The target is a bacterial VapC family toxin from a type II toxin-antitoxin system; proteins of this family typically act as ribonucleases. The sequence used here may be one domain of it.

Target sequence: MKTIAIDASVVLKWYLDDESHGSEALTLLNSFVANEIELVAPALLEYEVISGLIIAQRRGRIPEPTLADAISAFQALNIRMEDISALGLRILFYSKKYDRSAYDAAYLAVAEQVKADFITADRALYNAVHNDLNWVKLIQA

Starting nanobody (VHH): QVQLVESGGGLVQPGRSLRLSCAASGYTFSVLSFAWYRQAPGKQRELVASITIVGITYYADSVKGRFTISRDNGKNTVYLQMNSLKPEDTAVYYCNVKGSNYWGQGTQVTVSS

Backbone model:
């Protein structure tokens, strides 16, 4: 079973439908729910998804009663969360080399550790690294 | 494995209403996004409406204001309320897990005098 690393930009596409590329992100979700792939991320993912959903609700993108449903649906997926405690120097390396935050670098370091492709909808992150890191893929944003 | 069963189609006069249902079984319904598509004879299947797990909806321009998609997570069912039906709405309507190859078998809607 193939393991794929994802970040919050992909997860938020599942809930905050964007017609231009929502079907690519939904394909990953559907494959995961069907047990065709495994998904992995640093535990930071849960914080970033919840924060993104709260912001979307505050800006009127989703109704308040559905916010709790979205958070519960995300948590029910039980995406594999990787511990970064042994990855500090890899996080530092990626952060310095590509001029990215430690948060972005944590996703890169986890994907590297588990030897997984990393799929993101964050074009800035993709553009910063994809020439060197062929395992980083973009879902169109 | 997800199974989708559409119902509620039929023959109706122009201007009348129908409500389509799509009963889903298998995976956890509440984590999936759904769509209604339709296909008229000799035409390509087209997206009619979709709904995300948080209730964000999309409608094709041809049905906007007349059709309403909704979901009931407690009944594992997606609905399409079709008001002010026109002859051009005649088609087989399909329920789909959005972004997947999971389709129902379809239900026929015919709008004619």
């Amino acid at each position: 079973m193939k393991t794929i690393a994802i970040d919050a930009s992909v997860v938020l596409k599942w809930y905050l439908d964007d017609e231009s590329h929502g079907s690519e992100a939904l394909t990953l979700l559907n494959s995961f729910v069907a047990n065709e792939i495994e998904l992995v991320a640093p535990a930071l993912l849960e914080y970033e998804v919840i924060s993104g959903l709260i912001i979307a609700q505050r800006r009127g993108r989703i109704p308040e009663p559905t916010l709790a449903d979205a958070i519960s649906a995300f948590q029910a997926l039980n995406i594999r969360m990787e511990d970064i405690s042994a990855l500090g120097l890899r996080i530092l390396f990626y952060s310095k080399k590509y001029d990215r935050s430690a948060y972005d670098a944590a996703y890169l370091a986890v994907a590297e550790q588990v030897k997984a492709d990393f799929i993101t909808a964050d074009r800035a992150l993709y553009n910063a690294v994809h020439n060197d890191l062929n395992w980083v893929k973009l879902i169109q944003a | 494995q997800v199974q989708l069963v559409e119902s509620g189609g039929g023959l109706v006069q122009p201007g009348r209403s129908l409500r389509l249902s799509c009963a889903a079984s298998g995976y956890t319904f509440s984590v999936l996004s759904f769509a209604w598509y339709r296909q008229a004879p000799g035409k390509q299947r087209e997206l009619v409406a979709s709904i995300t797990i948080v209730g964000i909806t999309y409608y094709a321009d041809s049905v906007k204001g007349r059709f309403t998609i909704s979901r009931d997570n407690g009944k594992n069912t997606v609905y399409l309320q079709m008001n002010s039906l026109k002859p051009e709405d005649t088609a087989v309507y399909y329920c789909n897990v959005k972004g997947s190859n999971y389709w129902g078998q379809g239900t026929q809607v015919t709008v004619s005098s």

The site is mostly helical. It takes in the target's Trp14 and Tyr15, the loop residue Asp17, a stretch from Ser23 to Ala34, and a largely nonpolar face from Thr66 to Leu77. Numbering runs sequentially along each chain and follows no antibody scheme. Nothing here has been tested at the bench: structures and effects on binding are all computed. Each candidate is compared with the parent sequence, the best design up to that point.

The first candidate combines Y27W in the binder's CDR1 with K98L in CDR3. The starting nanobody cannot be placed reliably on the toxin, so neither old residue has known partners. The calculation disfavors the pair. The pose remains uncertain, leaving no structural explanation.

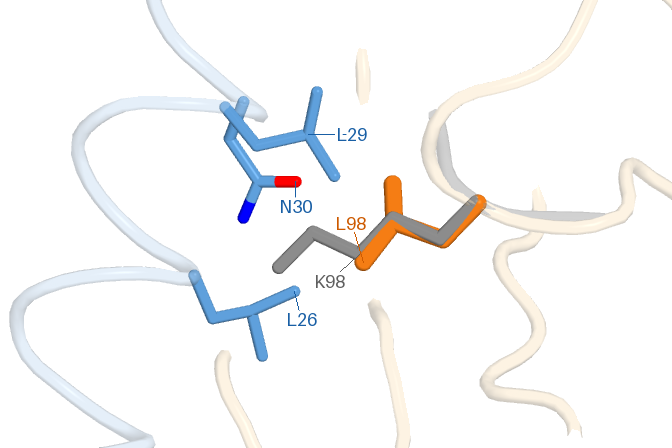
K98L near target Leu26, Leu29 and Asn30, with the old binder overlaid on the new pose, the old side chain gray, the new one orange and target residues blue. Dashes in these pictures mark polar contacts in a single prediction; the text counts only contacts that most of the models share.

Y27H is next paired with G99P in CDR3, again at positions without dependable contacts. Predicted affinity is lower. Proline restricts the backbone far more than glycine, but with the pose still unsettled, neither change can be singled out.

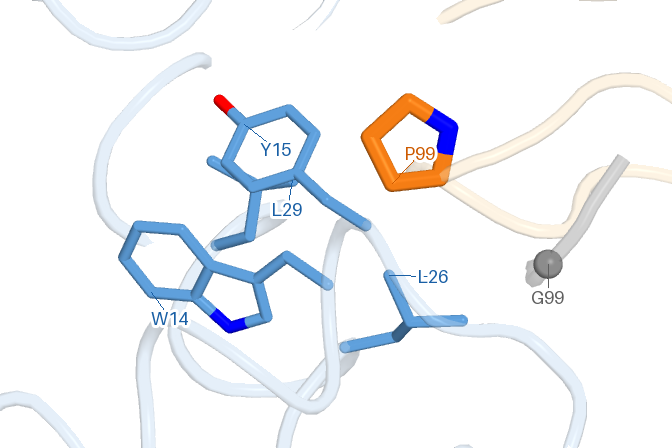
G99P near target Trp14, Tyr15, Leu26 and Leu29, with the old binder overlaid on the new pose.

Y102W enlarges an aromatic residue in CDR3 whose partners are likewise undefined. The modelled interaction gets stronger, and this candidate becomes the parent sequence. Trp102 rests against the target's Asn30 and Ala34. Its broad indole ring probably covers this part of the helix well enough to help settle the pose.

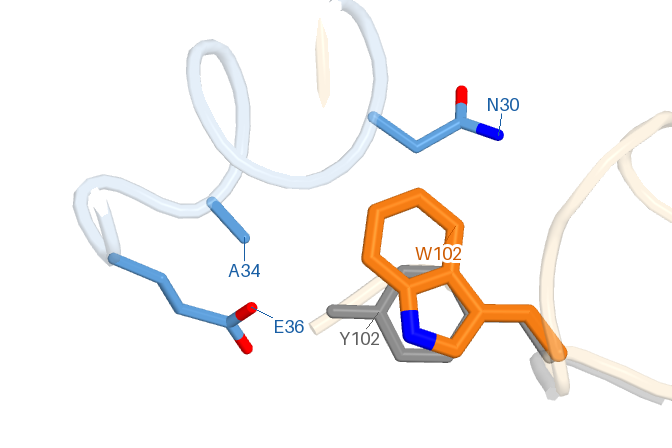
Y102W beside target Asn30, Ala34 and Glu36.

In CDR2, Y58R replaces a tyrosine lying against the target's Ser20. The prediction is essentially unchanged, and the parent sequence stays. Arg58 forms a salt bridge with target Asp17, which binder Thr52 now also touches. However, binder Leu47, Ile56 and Lys98 lose contacts with target Ser20, Leu16 and Glu19, respectively, which may cancel the benefit.

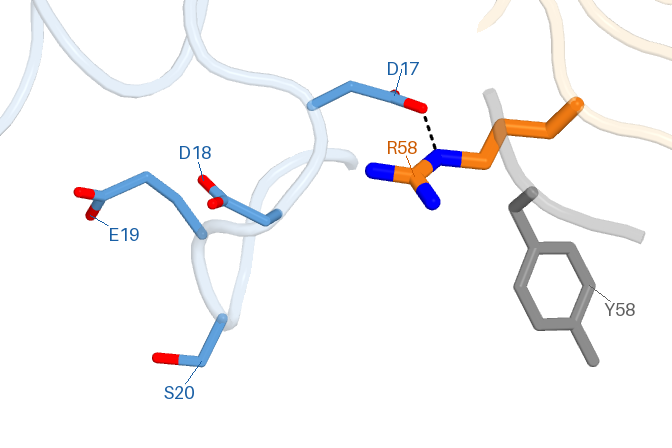
Y58R beside target Asp17, Asp18, Glu19 and Ser20.

Y58R then returns alongside T28I and F34Y, two CDR1 changes at residues with no consistent target contact. The result is a predicted gain, and all three are carried forward. The salt bridge and the accompanying contact shifts recur, while binder Ile53 now reaches target Trp14 and Val54 reaches Thr66. Ile28 only grazes target Ala76, and Tyr34 has no steady partner. Since Y58R alone was neutral, the CDR1 changes seem to contribute, perhaps by adjusting how the loops sit.

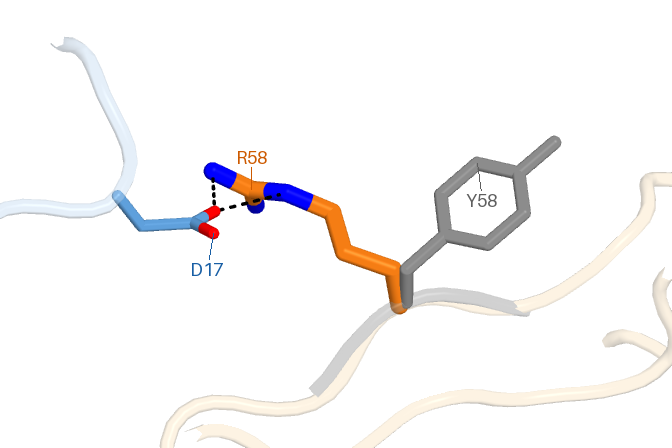
Y58R and target Asp17, with the old binder overlaid on the new pose.

G99F adds a side chain to a CDR3 glycine whose backbone hydrogen-bonds to the target's Thr27 and Asn30. This candidate is superior by the score and becomes the parent sequence. Phe99 keeps the bond to Asn30 and lays its ring against target Ser23 and Leu26. Filling that space with a hydrophobic group plausibly outweighs the loss of the Thr27 bond and of two other contacts, binder Thr52 with Asp17 and Lys98 with Leu26.

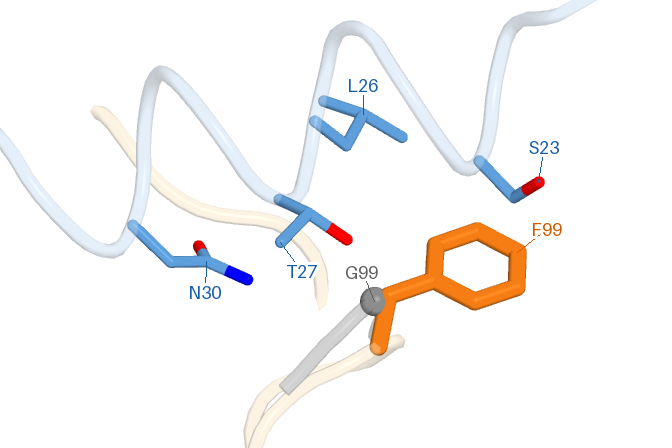
G99F among target Ser23, Leu26, Thr27 and Asn30.

The following candidate carries I53L, I56G and F99L. In the parent sequence, Ile53 contacts target Trp14 and Tyr15, Ile56 brushes Asp17, and Phe99 covers Ser23 and Leu26. Predicted affinity is far lower. Leu99 retains the same partners, but Leu53 holds only Tyr15, binder Val54 loses Ala70, and the Arg58 salt bridge disappears. A reshaped CDR2, made more flexible by glycine, is a likely cause, although the smaller side chain at 99 may share the blame.

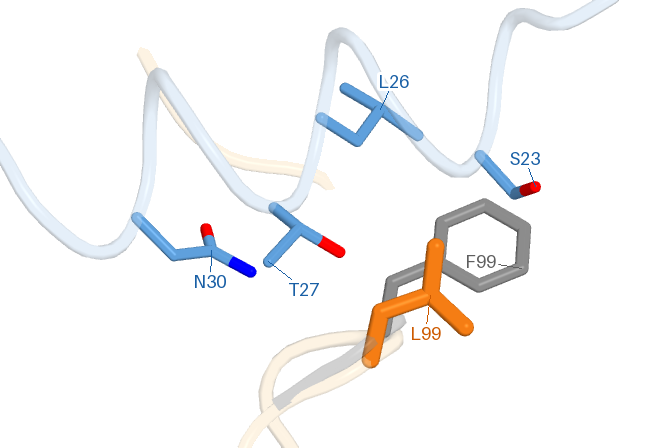
F99L among target Ser23, Leu26, Thr27 and Asn30.

S33M in CDR1 and T52S in CDR2 alter residues at the margins of target Leu26 and Asp17, respectively. The calculation favors the pair, and both enter the parent sequence. Met33 still only skims Leu26, and Ser52 has no persistent target contact, so the contacts do not explain the improvement.

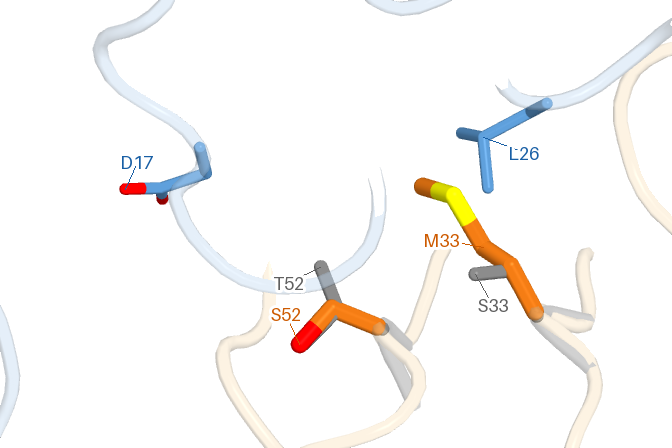
S33M and T52S with target Asp17 and Leu26.

Y27F and I56L are conservative changes to residues resting on the target's Val33 and Asp17, respectively. The modelled interaction is about as strong as before, and neither is kept. Phe27 makes only slight contact with Val33, while Leu56 shifts to target Pro63. Both positions appear to tolerate a similar side chain, unless opposing effects cancel.

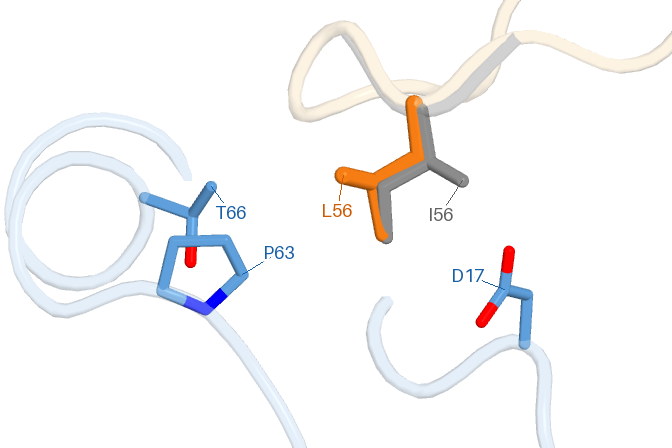
I56L near target Asp17, Pro63 and Thr66.

S52L, V54T and R58Y come together in CDR2. Ser52 has no regular partner, Val54 sits among target Tyr15, Thr66 and Ala70, and Arg58 pairs with Asp17. A large predicted loss follows. Leu52 now presses on Asp17 and binder Ile56 loses it, Thr54 no longer reaches Ala70, and Tyr58 makes no lasting contact. The target's carboxylate has exchanged a positive partner for a nonpolar neighbor, a probable penalty, and the hydroxyl at 54 may add another.

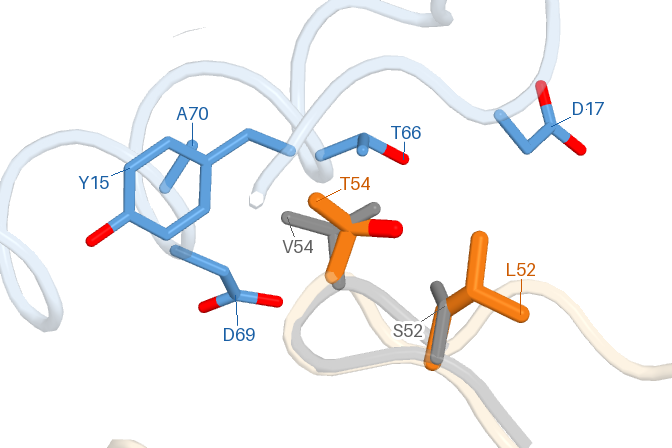
V54T and S52L near target Tyr15, Asp17, Thr66, Asp69 and Ala70.

Within CDR1, S30P replaces a serine that grazes target Ala73, and L32V shortens a leucine spanning Leu29 and Val33. This candidate is inferior by the score. Pro30 remains peripheral, Val32 reaches only Val33, and binder Ile28 takes over from Tyr27 against that same residue. Valine seems too short to reach Leu29, though proline may also disturb the loop.

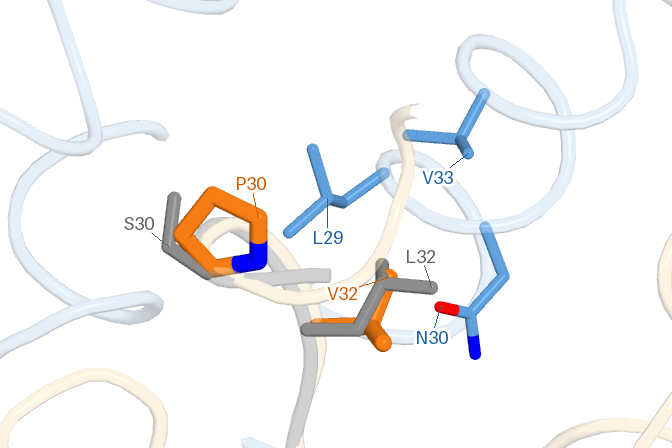
L32V and S30P near target Leu29, Asn30 and Val33.

Another CDR1 candidate combines Y27R, I28T and M33V. Tyr27 lies on target Val33, whereas Ile28 and Met33 make glancing contact with Ala76 and Leu26. The modelled interaction gets weaker. Thr28 now meets the target's Val33 and the new valine meets Leu26, but Arg27 finds no stable partner. Losing an aromatic ring over a hydrophobic residue is one plausible cause, although the other two changes cannot be excluded.

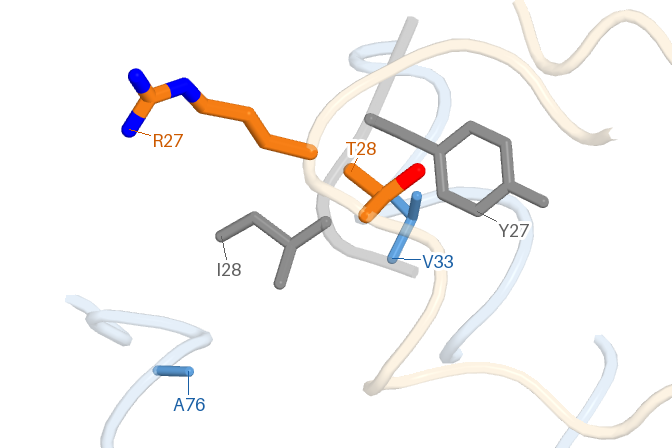
I28T and Y27R near target Val33 and Ala76.

V31Q alters a single CDR1 residue, a valine seated against the target's Ala73 and Leu77. The calculation disfavors it. Gln31 keeps only Leu77, and further contacts lapse: binder Tyr27 and Trp102 leave Val33, and Ser100 leaves Asn30. A longer, polar side chain apparently fits this nonpolar patch poorly and shifts other parts of the interface.

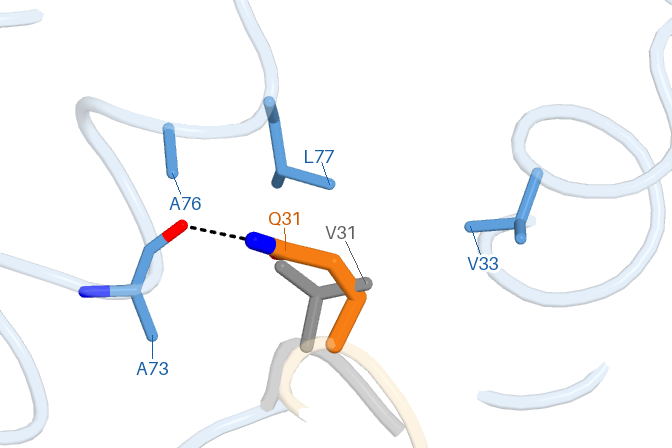
V31Q among target Val33, Ala73, Ala76 and Leu77.

V54Q makes the same exchange in CDR2, where the valine touches target Tyr15, Thr66 and Ala70. Predicted affinity is lower. Gln54 keeps all three partners, adds Asp69 and hydrogen-bonds to the backbone of Tyr15, yet binder Ile53 loses Trp14 and Ile56 loses Asp17. The new bond probably does not repay the cost of burying an amide and displacing its neighbors.

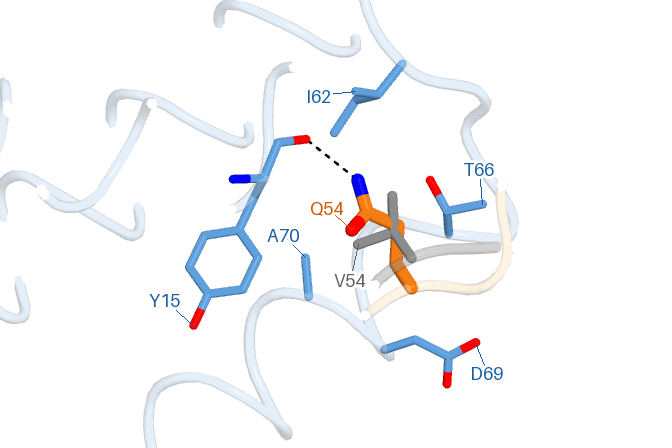
V54Q among target Tyr15, Ile62, Thr66, Asp69 and Ala70.

L32Y, I56F and W102Y involve all three loops. Leu32 contacts target Leu29 and Val33, Ile56 contacts Asp17, and Trp102 covers Val33 and Ala34. The modelled interaction gets much weaker. Phe56 gains target Ile62 and Pro63, but Tyr32 trades Leu29 for Asn30, and Tyr102 only brushes Ala34 and Glu36. Binder Tyr27, Val31 and Ser100 also lose contacts, although Val31 picks up Val33 and Arg58 bonds to the Asp17 backbone. Given the earlier result for Y102W, its reversal is a likely contributor, and the bulkier residues at 32 and 56 may compound it.

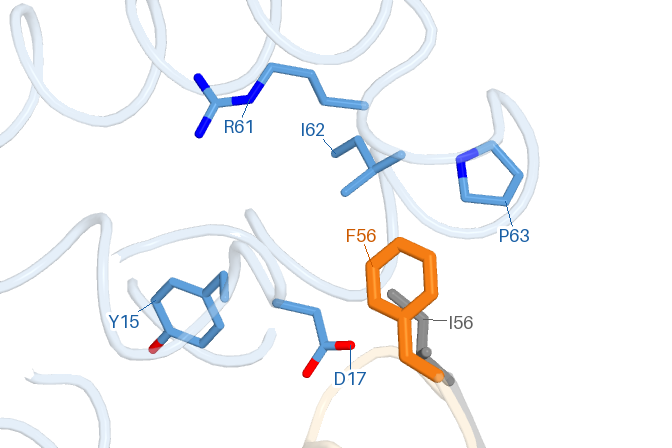
I56F near target Tyr15, Asp17, Arg61, Ile62 and Pro63.

The best design overall is therefore the candidate that introduced S33M and T52S, which also carries T28I, F34Y, Y58R, G99F and Y102W. It is far superior to the start by the score, and its interface is predicted with confidence.

Final sequence: QVQLVESGGGLVQPGRSLRLSCAASGYIFSVLMYAWYRQAPGKQRELVASISIVGITRYADSVKGRFTISRDNGKNTVYLQMNSLKPEDTAVYYCNVKFSNWWGQGTQVTVSS

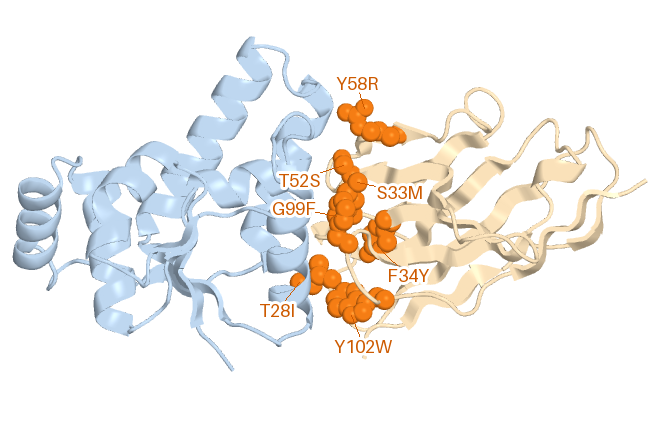
The final complex, with the target pale blue, the binder pale orange and side chains that differ from the start as orange spheres.

The predictions favor a mainly hydrophobic binder surface fitted closely to the toxin's helices. In CDR3, they favor large aromatic residues: Phe99 over target Ser23 and Leu26, and Trp102 over Val33 and Ala34. Between them, target Asn30 hydrogen-bonds to the backbone of binder Lys98 and Phe99 and touches Ser100. In CDR1, they favor a compact nonpolar Val31 against Ala73 and Leu77 and, less certainly, a leucine at 32 to reach Leu29 and an aromatic residue at 27 beside Val33. In CDR2, Ile53 and Val54 fit the surface formed by Trp14, Tyr15, Thr66 and Ala70, while Ile56 and Arg58 meet Asp17, the arginine through a salt bridge that brings no predicted gain when introduced alone.

The clearest thing to avoid is glutamine in place of valine at 31 or 54, even where it offers a hydrogen bond. Combinations that break the Asp17 salt bridge, take leucine away from 32 or shrink the aromatic residues of CDR3 are also disfavored, though the share of each change is unresolved.